Client: The target is a membrane lipoprotein, with this sequence: MKQLKVAASPLTGKIYAGHTIKNNTIWGANKQEVTMDCLIATIEHCLKFGSTVQITKPDGTVDFEIDVKDLRLSKND

The starting nanobody is: EVQLVESGGGLVQPGGSLTLSCAASGSSISDYILAWYRQAPGKKRELVAGIDDDGDIRYADSVKGRFTISRDNAKNSVYLQMNSLRAEDTAVYYCAVSSEVTYSLTHWGQGTLVTVSS

Co-folded model of the target and the binder:
């Protein structure tokens, strides 16, 4: 099974998914822009685990943190 | 193996225009990010303009509205139209071909000097 790759463009920041050709240097014919899909899936993932997800090194050092604020919950009558 | 040759640099007065060209040989560039970088004496090399295989474009803030990048895949070439040139645009300009998948894979041209002076 060929591995699906997901990567952000260094030029535009758009996130693409697909298979690669020419030794992982270019996208193949099935490239799709998935920026919003990735953002939404990440939000859903974070909200399932308390809204905050940390990305750590193996020694436990936190390199990055994703914190999601769900603005739908702040609406009142 | 891709070979990149820049041309079109030279001496120009402030407010003038130049067109830089970059011809690639050895491999097609149609599936890659094409870009122009520049380096002034004592400064780091900086992105000026880039265009990807989908035609999406980015410009440095300092050149927006004055410079236009374009590509011609049939001629295996990329261009930079530079208008309203200023003294601070003086630099060696480099053509670059980069992978959209593996950013570290970038191939550079030899550079062409642009001097903007009275």
């Amino acid at each position: 099974m060929k591995q699906l790759k997901v990567a952000a463009s260094p030029l535009t920041g758009k996130i693409y998914a697909g298979h690669t050709i020419k030794n992982n240097t270019i996208w193949g014919a099935n490239k799709q822009e998935v920026t919003m899909d990735c953002l939404i899936a990440t939000i859903e993932h974070c909200l399932k685990f308390g809204s905050t997800v940390q990305i750590t090194k193996p020694d436990g050092t936190v390199d990055f943190e994703i914190d999601v604020k769900d603005l739908r919950l702040s609406k009142n009558d | 193996e891709v070979q990149l040759v820049e041309s079109g640099g030279g001496l120009v007065q402030p407010g003038g225009s130049l067109t830089l060209s970059c011809a690639a040989s050895g491999s097609s560039i149609s599936d890659y990010i094409l870009a122009w970088y520049r380096q002034a004496p004592g400064k780091k090399r900086e992105l000026v303009a880039g265009i990807d295989d989908d035609g999406d474009i980015r410009y440095a803030d300092s050149v927006k509205g004055r410079f236009t990048i374009s590509r011609d895949n049939a001629k295996n070439s990329v261009y930079l139209q530079m208008n309203s040139l200023r003294a601070e645009d003086t630099a060696v300009y480099y053509c670059a071909v980069s992978s959209e998948v593996t950013y570290s894979l970038t191939h550079w041209g030899q550079g062409t000097l642009v001097t903007v002076s009275s």

Consultant: Every binding outcome here is judged from the interface of a predicted structure, so structures and outcomes alike are computed, not measured.

Client: Numbering sequentially along each chain, what does E100R do in the binder's CDR3?

Consultant: It is predicted to destabilize the complex. Glu100 rests against the target's Ser9 and Trp27 and forms a salt bridge with its Lys31. With arginine, no reliable binding arrangement emerges, plausibly because a positive charge now faces that lysine. The starting design remains the reference.

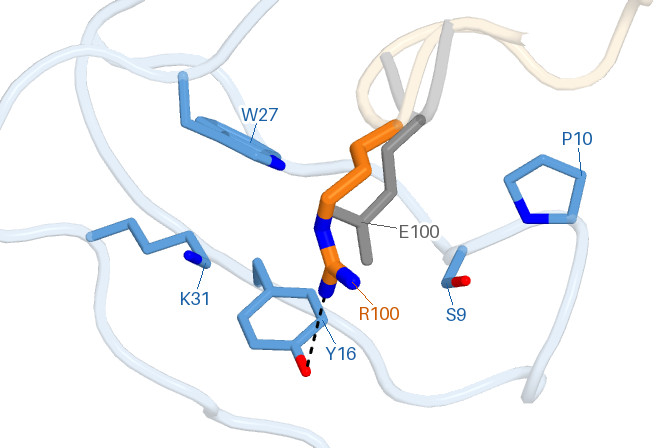
E100R, with the old side chain gray, the new one orange, and target residues including Ser9, Trp27 and Lys31 blue. Each close-up shows one of several predicted models, with close polar atoms joined by dashes; the text goes by what most predictions agree on, which may be fewer bonds.

Client: What about L105V, further along CDR3?

Consultant: Predicted binding is essentially unchanged. Leu105 touches target Thr25, whereas the shorter valine has no lasting contact, and binder Thr102 loses its hydrogen bond to the target's Asn24 backbone. Neither contact seems critical, but the swap is not kept.

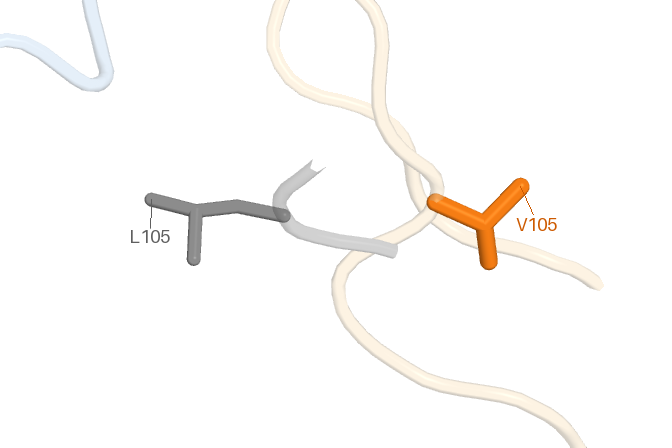
L105V, with the old binder overlaid on the new pose and no target residue close enough to draw.

Client: And Y32R in CDR1?

Consultant: This candidate is a poorer predicted binder. Tyr32 lies against target Ile26, and with arginine the binder's placement becomes uncertain. An aromatic ring probably suits that nonpolar neighbor better than a flexible, charged chain.

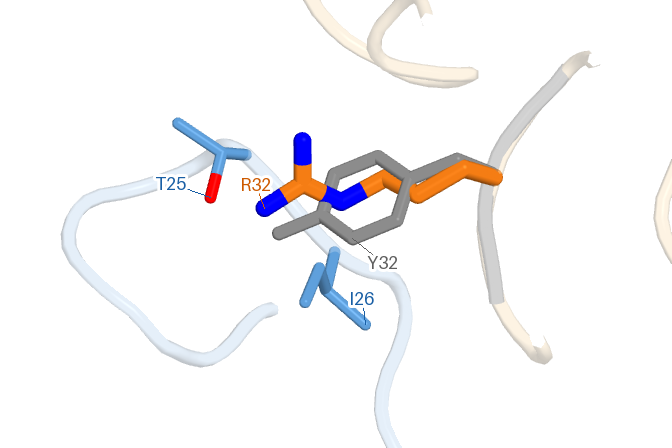
Y32R beside target Thr25 and Ile26.

Client: How does G50L in CDR2 fare?

Consultant: Predicted binding is weaker. Gly50 only grazes target Leu11, and the leucine version cannot be docked with any certainty. There may be too little room here for a bulky side chain.

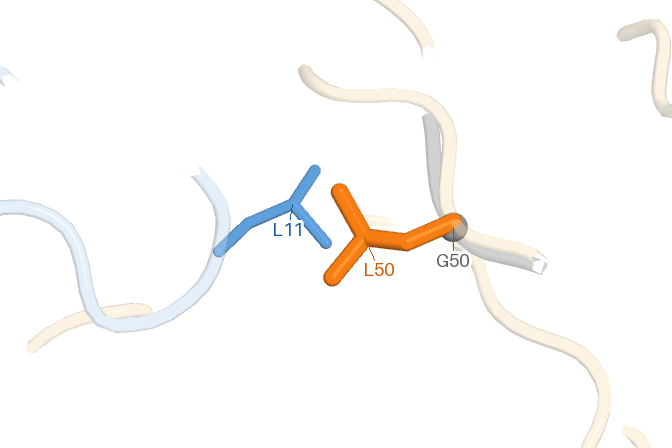
G50L near target Leu11, with the variant overlaid on the earlier pose.

Client: What happens with S99Y in CDR3?

Consultant: It is expected to be a weaker binder. Ser99 nestles against target Thr25 and hydrogen-bonds to its backbone. Tyrosine leaves the complex poorly defined; its hydroxyl sits beyond a large ring, probably too far out to make the same bond.

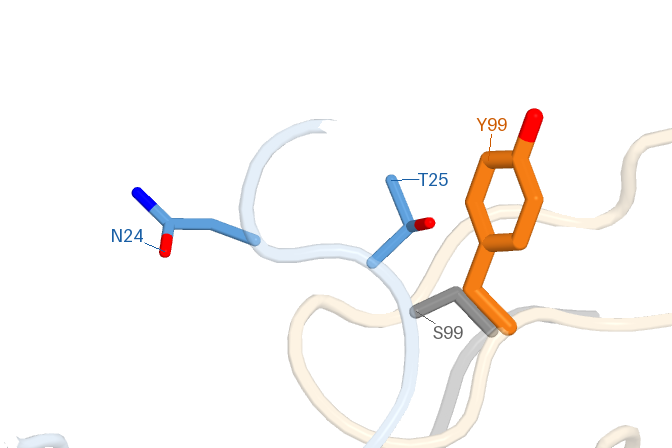
S99Y beside target Asn24 and Thr25.

Client: What does I33L do in CDR1?

Consultant: Predicted binding is reduced. Ile33 makes hydrophobic contact with the target's Pro10 and Leu11, while leucine yields no dependable fit. The two side chains share size and chemistry, so the position of the branch seems to matter.

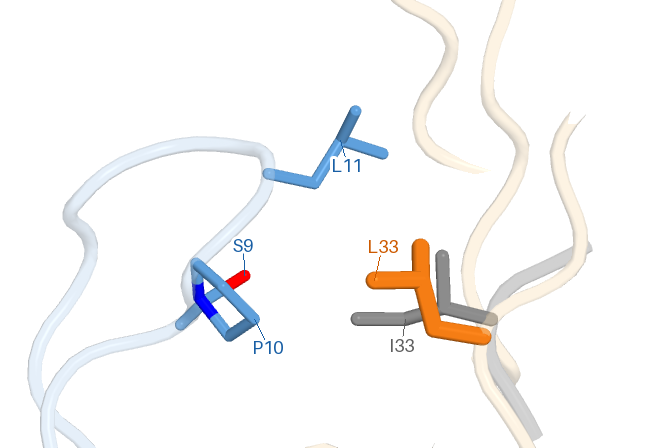
I33L with target Ser9, Pro10 and Leu11.

Client: And D56G in CDR2?

Consultant: That swap is predicted to destabilize the complex. Asp56 forms a salt bridge with target Lys14, and with glycine the binding mode is unresolved. Lost charge, lost side-chain bulk or a looser backbone could each be responsible.

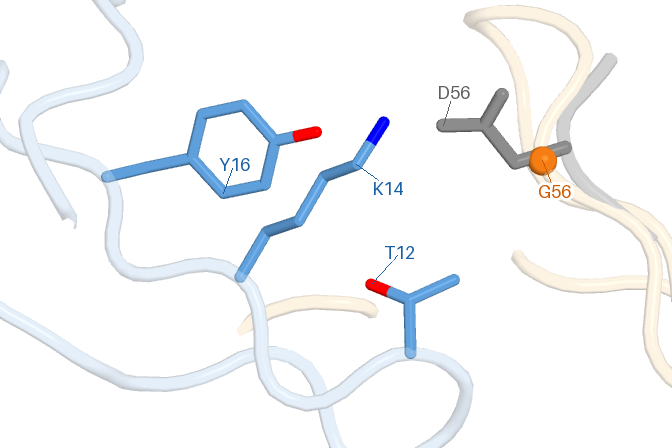
D56G with target Thr12, Lys14 and Tyr16.

Client: Back in CDR1, what about I33F?

Consultant: It is a poorer predicted binder. Isoleucine's fit against target Pro10 and Leu11 gives way to an uncertain placement. Phenylalanine is also hydrophobic, so its broad ring is probably the wrong shape for this patch.

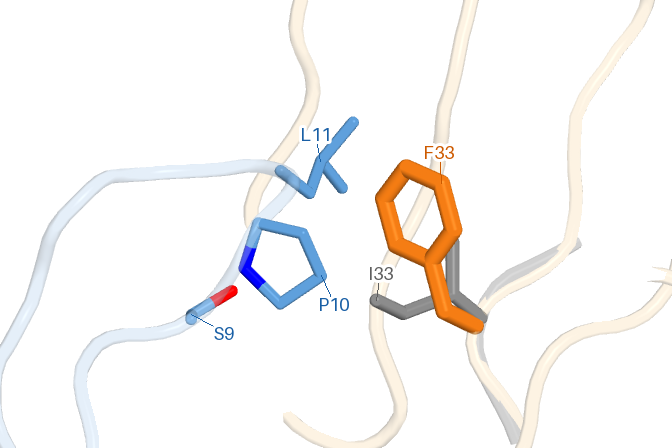
I33F overlaid on the earlier pose, with target Ser9, Pro10 and Leu11.

Client: How does E100Y+L105T fare in CDR3?

Consultant: Predicted binding is weaker, so the starting design is still the reference. The pair removes the acid that meets target Lys31 and the leucine that touches target Thr25, and no trustworthy complex results. The earlier candidates make Glu100 the likelier loss, but this one cannot separate them.

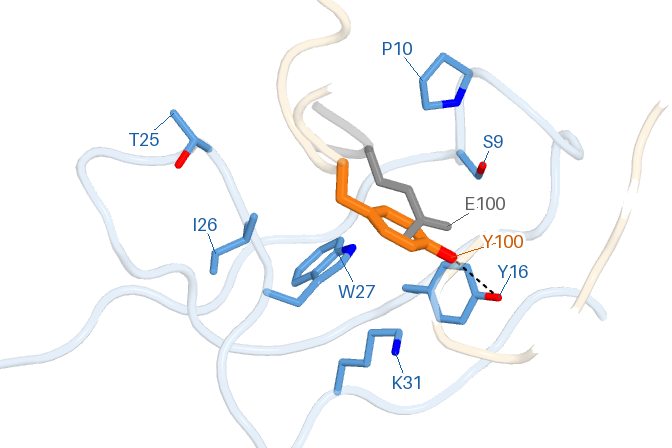
E100Y among target residues including Ser9, Trp27 and Lys31.

Client: What does D31G do in CDR1?

Consultant: Predicted binding is improved, and this becomes the reference. Asp31 sat against target Ile26, which glycine only brushes. Binder Tyr32 now contacts and hydrogen-bonds to target Thr25, and binder Asp56 reaches target Thr12, although binder Asp53 loses its salt bridge to target Lys31. Removing a charge beside a hydrophobic residue may help, as may letting the loop resettle.

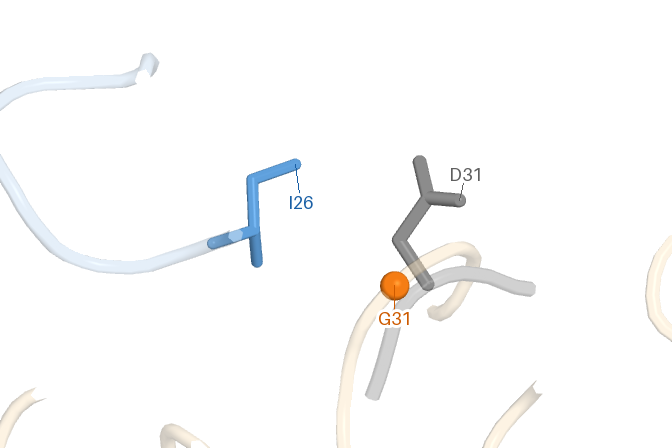
D31G beside target Ile26.

Client: On that reference, what about T106L in CDR3?

Consultant: Predicted binding is about the same. Neither threonine nor leucine holds a contact with the target, and binder Thr102 loses its bond to the target's Asn24 backbone. The swap is not adopted here.

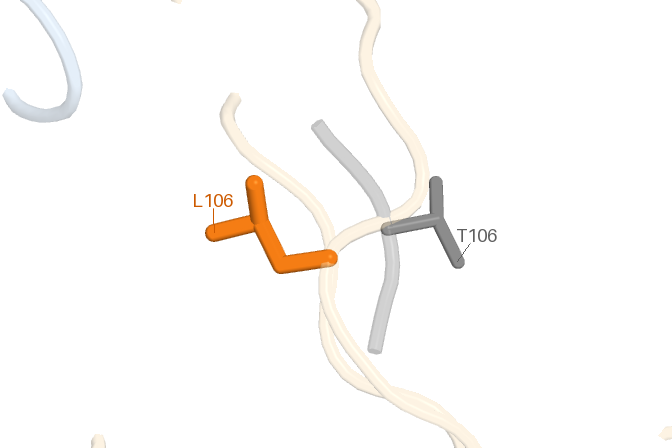
T106L, with no target residue near enough to show.

Client: And L105V, now with Gly31 present?

Consultant: Again predicted binding is unchanged, and Leu105 stays. Valine gives up the contact with target Thr25. The hydrogen bonds from binder Asp54 to target Tyr16 and from binder Thr102 to target Asn24 also disappear, suggesting that they contribute little.

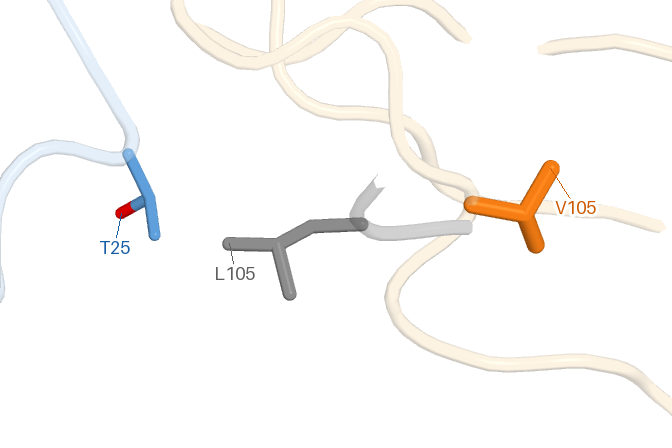
L105V near target Thr25.

Client: What happens with Y103A in CDR3?

Consultant: It is a better predicted binder and becomes the reference. Tyr103 lay against target Ala8 and Pro10 and hydrogen-bonded to the Ala8 backbone, while alanine keeps only the Pro10 contact. The contacts do not explain the gain, though the large ring may have been awkward to accommodate.

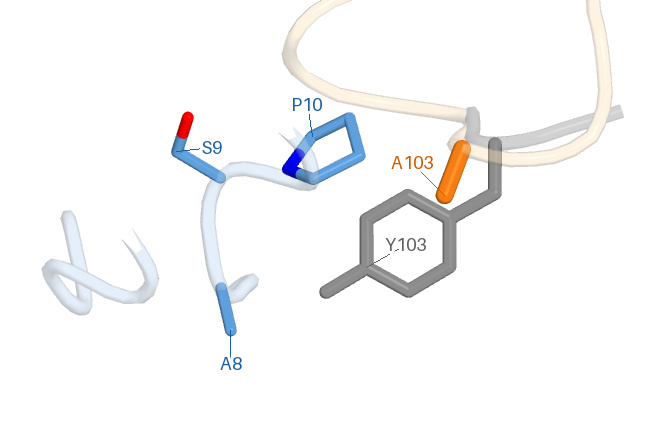
Y103A with target Ala8, Ser9 and Pro10.

Client: How does T106L fare alongside Gly31 and Ala103?

Consultant: It leaves predicted binding much as it was, so the reference stands. Position 106 still finds no steady partner with either side chain, and binder Thr102 again lets go of the target's Asn24 backbone.

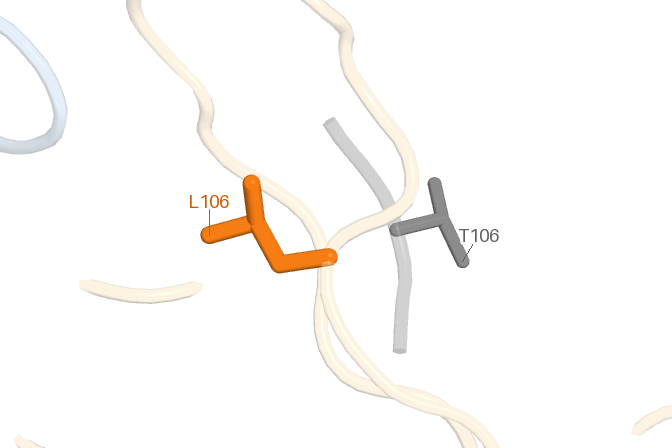
T106L, with no target residue within drawing distance.

Client: And the CDR3 pair S98I+T106L?

Consultant: Together they are predicted to stabilize the complex, and both enter the reference. Neither original residue engaged the target consistently. Now Ile98 skims target Pro10 and Leu106 rests on target Thr25. Binder Glu100 gains a hydrogen bond to target Trp27, while binder Thr102 loses its bond to target Asn24. Since T106L alone was neutral, Ile98 appears necessary for the gain, perhaps by reshaping the loop. Whether it would suffice alone is unknown.

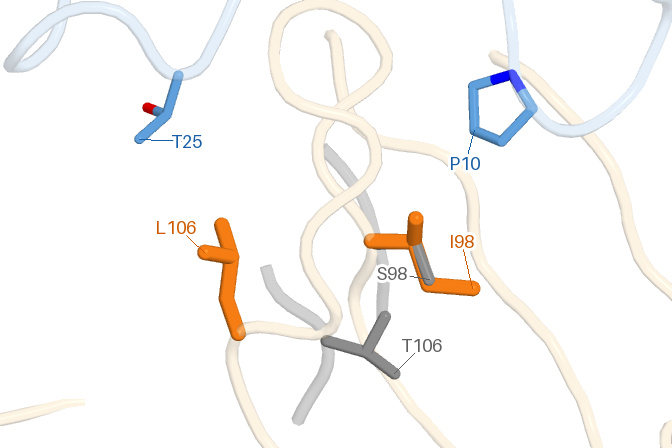
S98I+T106L with target Pro10 and Thr25.

Client: What does D56N do in CDR2?

Consultant: Predicted binding is unchanged, and Asp56 stays. Asparagine keeps the contact with target Thr12 but loses the salt bridge to target Lys14. That suggests the earlier glycine penalty involved bulk or backbone flexibility more than charge, although the reference has since changed.

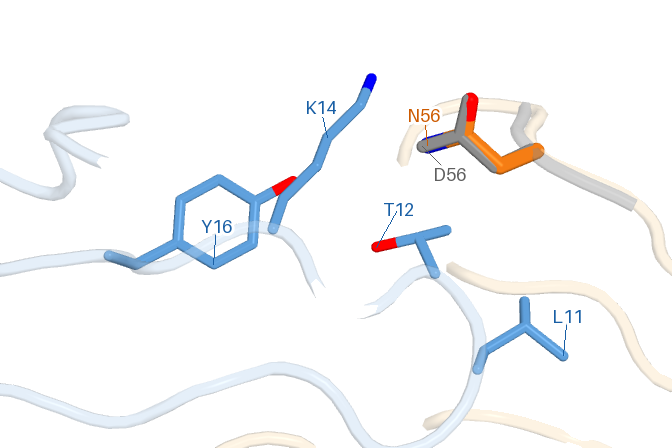
D56N with target Leu11, Thr12, Lys14 and Tyr16.

Client: And D54G in the same loop?

Consultant: This candidate is a comparable predicted binder and is not kept. Asp54 forms a salt bridge with target Lys31, whereas glycine has no lasting contact. Binder Glu100 also pairs with that lysine, which may make Asp54 dispensable.

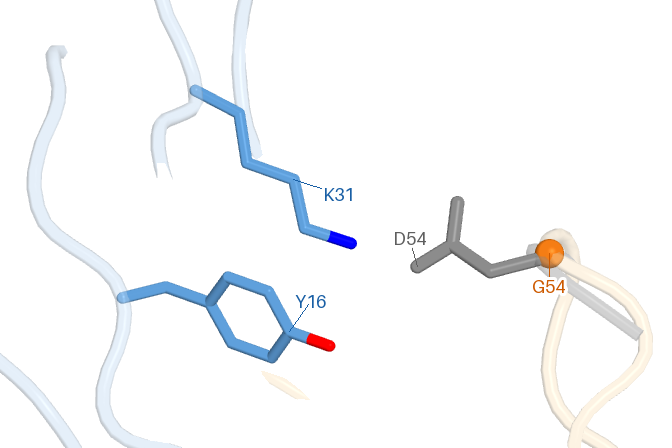
D54G near target Tyr16 and Lys31.

Client: What about S28D in CDR1?

Consultant: Predicted binding holds level, so Ser28 remains. Serine and aspartate both make only glancing contact with target Lys22. An opposite charge nearby does not, in this case, produce a salt bridge.

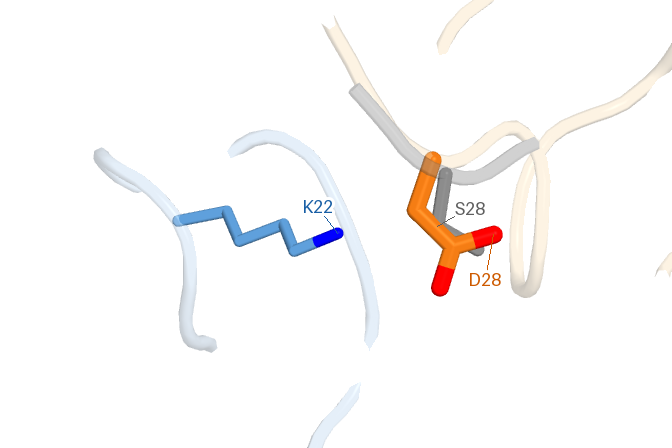
S28D near target Lys22.

Client: How does I33W fare in that loop?

Consultant: Predicted binding is far weaker. Where isoleucine fits against target Pro10 and Leu11, tryptophan leaves no credible docking. Its double ring probably overcrowds a site where leucine and phenylalanine were already unfavorable.

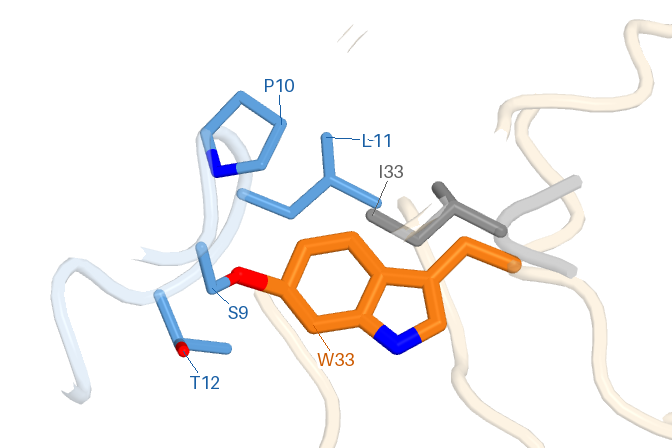
I33W with target Ser9, Pro10, Leu11 and Thr12.

Client: Which design is best overall?

Consultant: The one carrying D31G+S98I+Y103A+T106L. It is expected to be a much stronger binder than the start, though its modelled interface is only moderately certain.

Its sequence is: EVQLVESGGGLVQPGGSLTLSCAASGSSISGYILAWYRQAPGKKRELVAGIDDDGDIRYADSVKGRFTISRDNAKNSVYLQMNSLRAEDTAVYYCAVISEVTASLLHWGQGTLVTVSS

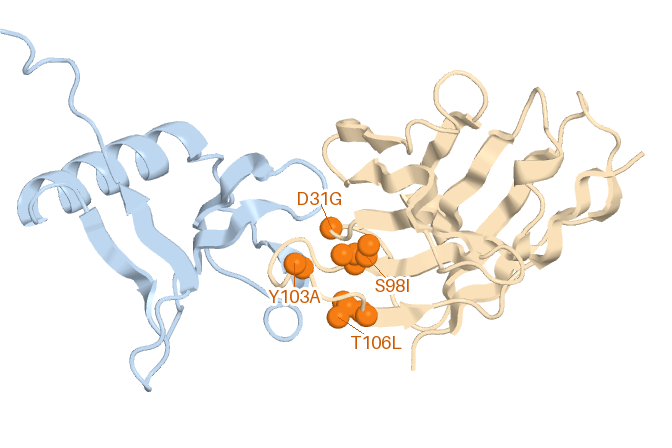
The final complex, with the target pale blue, the binder pale orange and the side chains that differ from the start as orange spheres.

Client: What does this target want from a binder?

Consultant: The predictions favor a close fit on two neighboring patches. At the target's Pro10 and Leu11, they prefer isoleucine at binder position 33, with small residues at 50 and 103. Binder Asp52 and Arg58 also contact Leu11, the arginine bonding to its backbone.

Along the target's Thr25 to Trp27 strand, they favor the binder's aromatic Tyr32, small hydrogen-bonding Ser99 and acidic Glu100, which also pairs with target Lys31. Binder Val101 makes broad contact here, though no swap tests it. Glycine is preferred to aspartate at binder position 31, hydrophobic Ile98 and Leu106 help as a pair, and position 56 accepts aspartate or asparagine.

The predictions argue against arginine at binder positions 32 or 100, bulky residues at 50 or 99, glycine at 56, and leucine or aromatic rings at 33. Overall, shape appears to count for more than any one of the CDR2 salt bridges.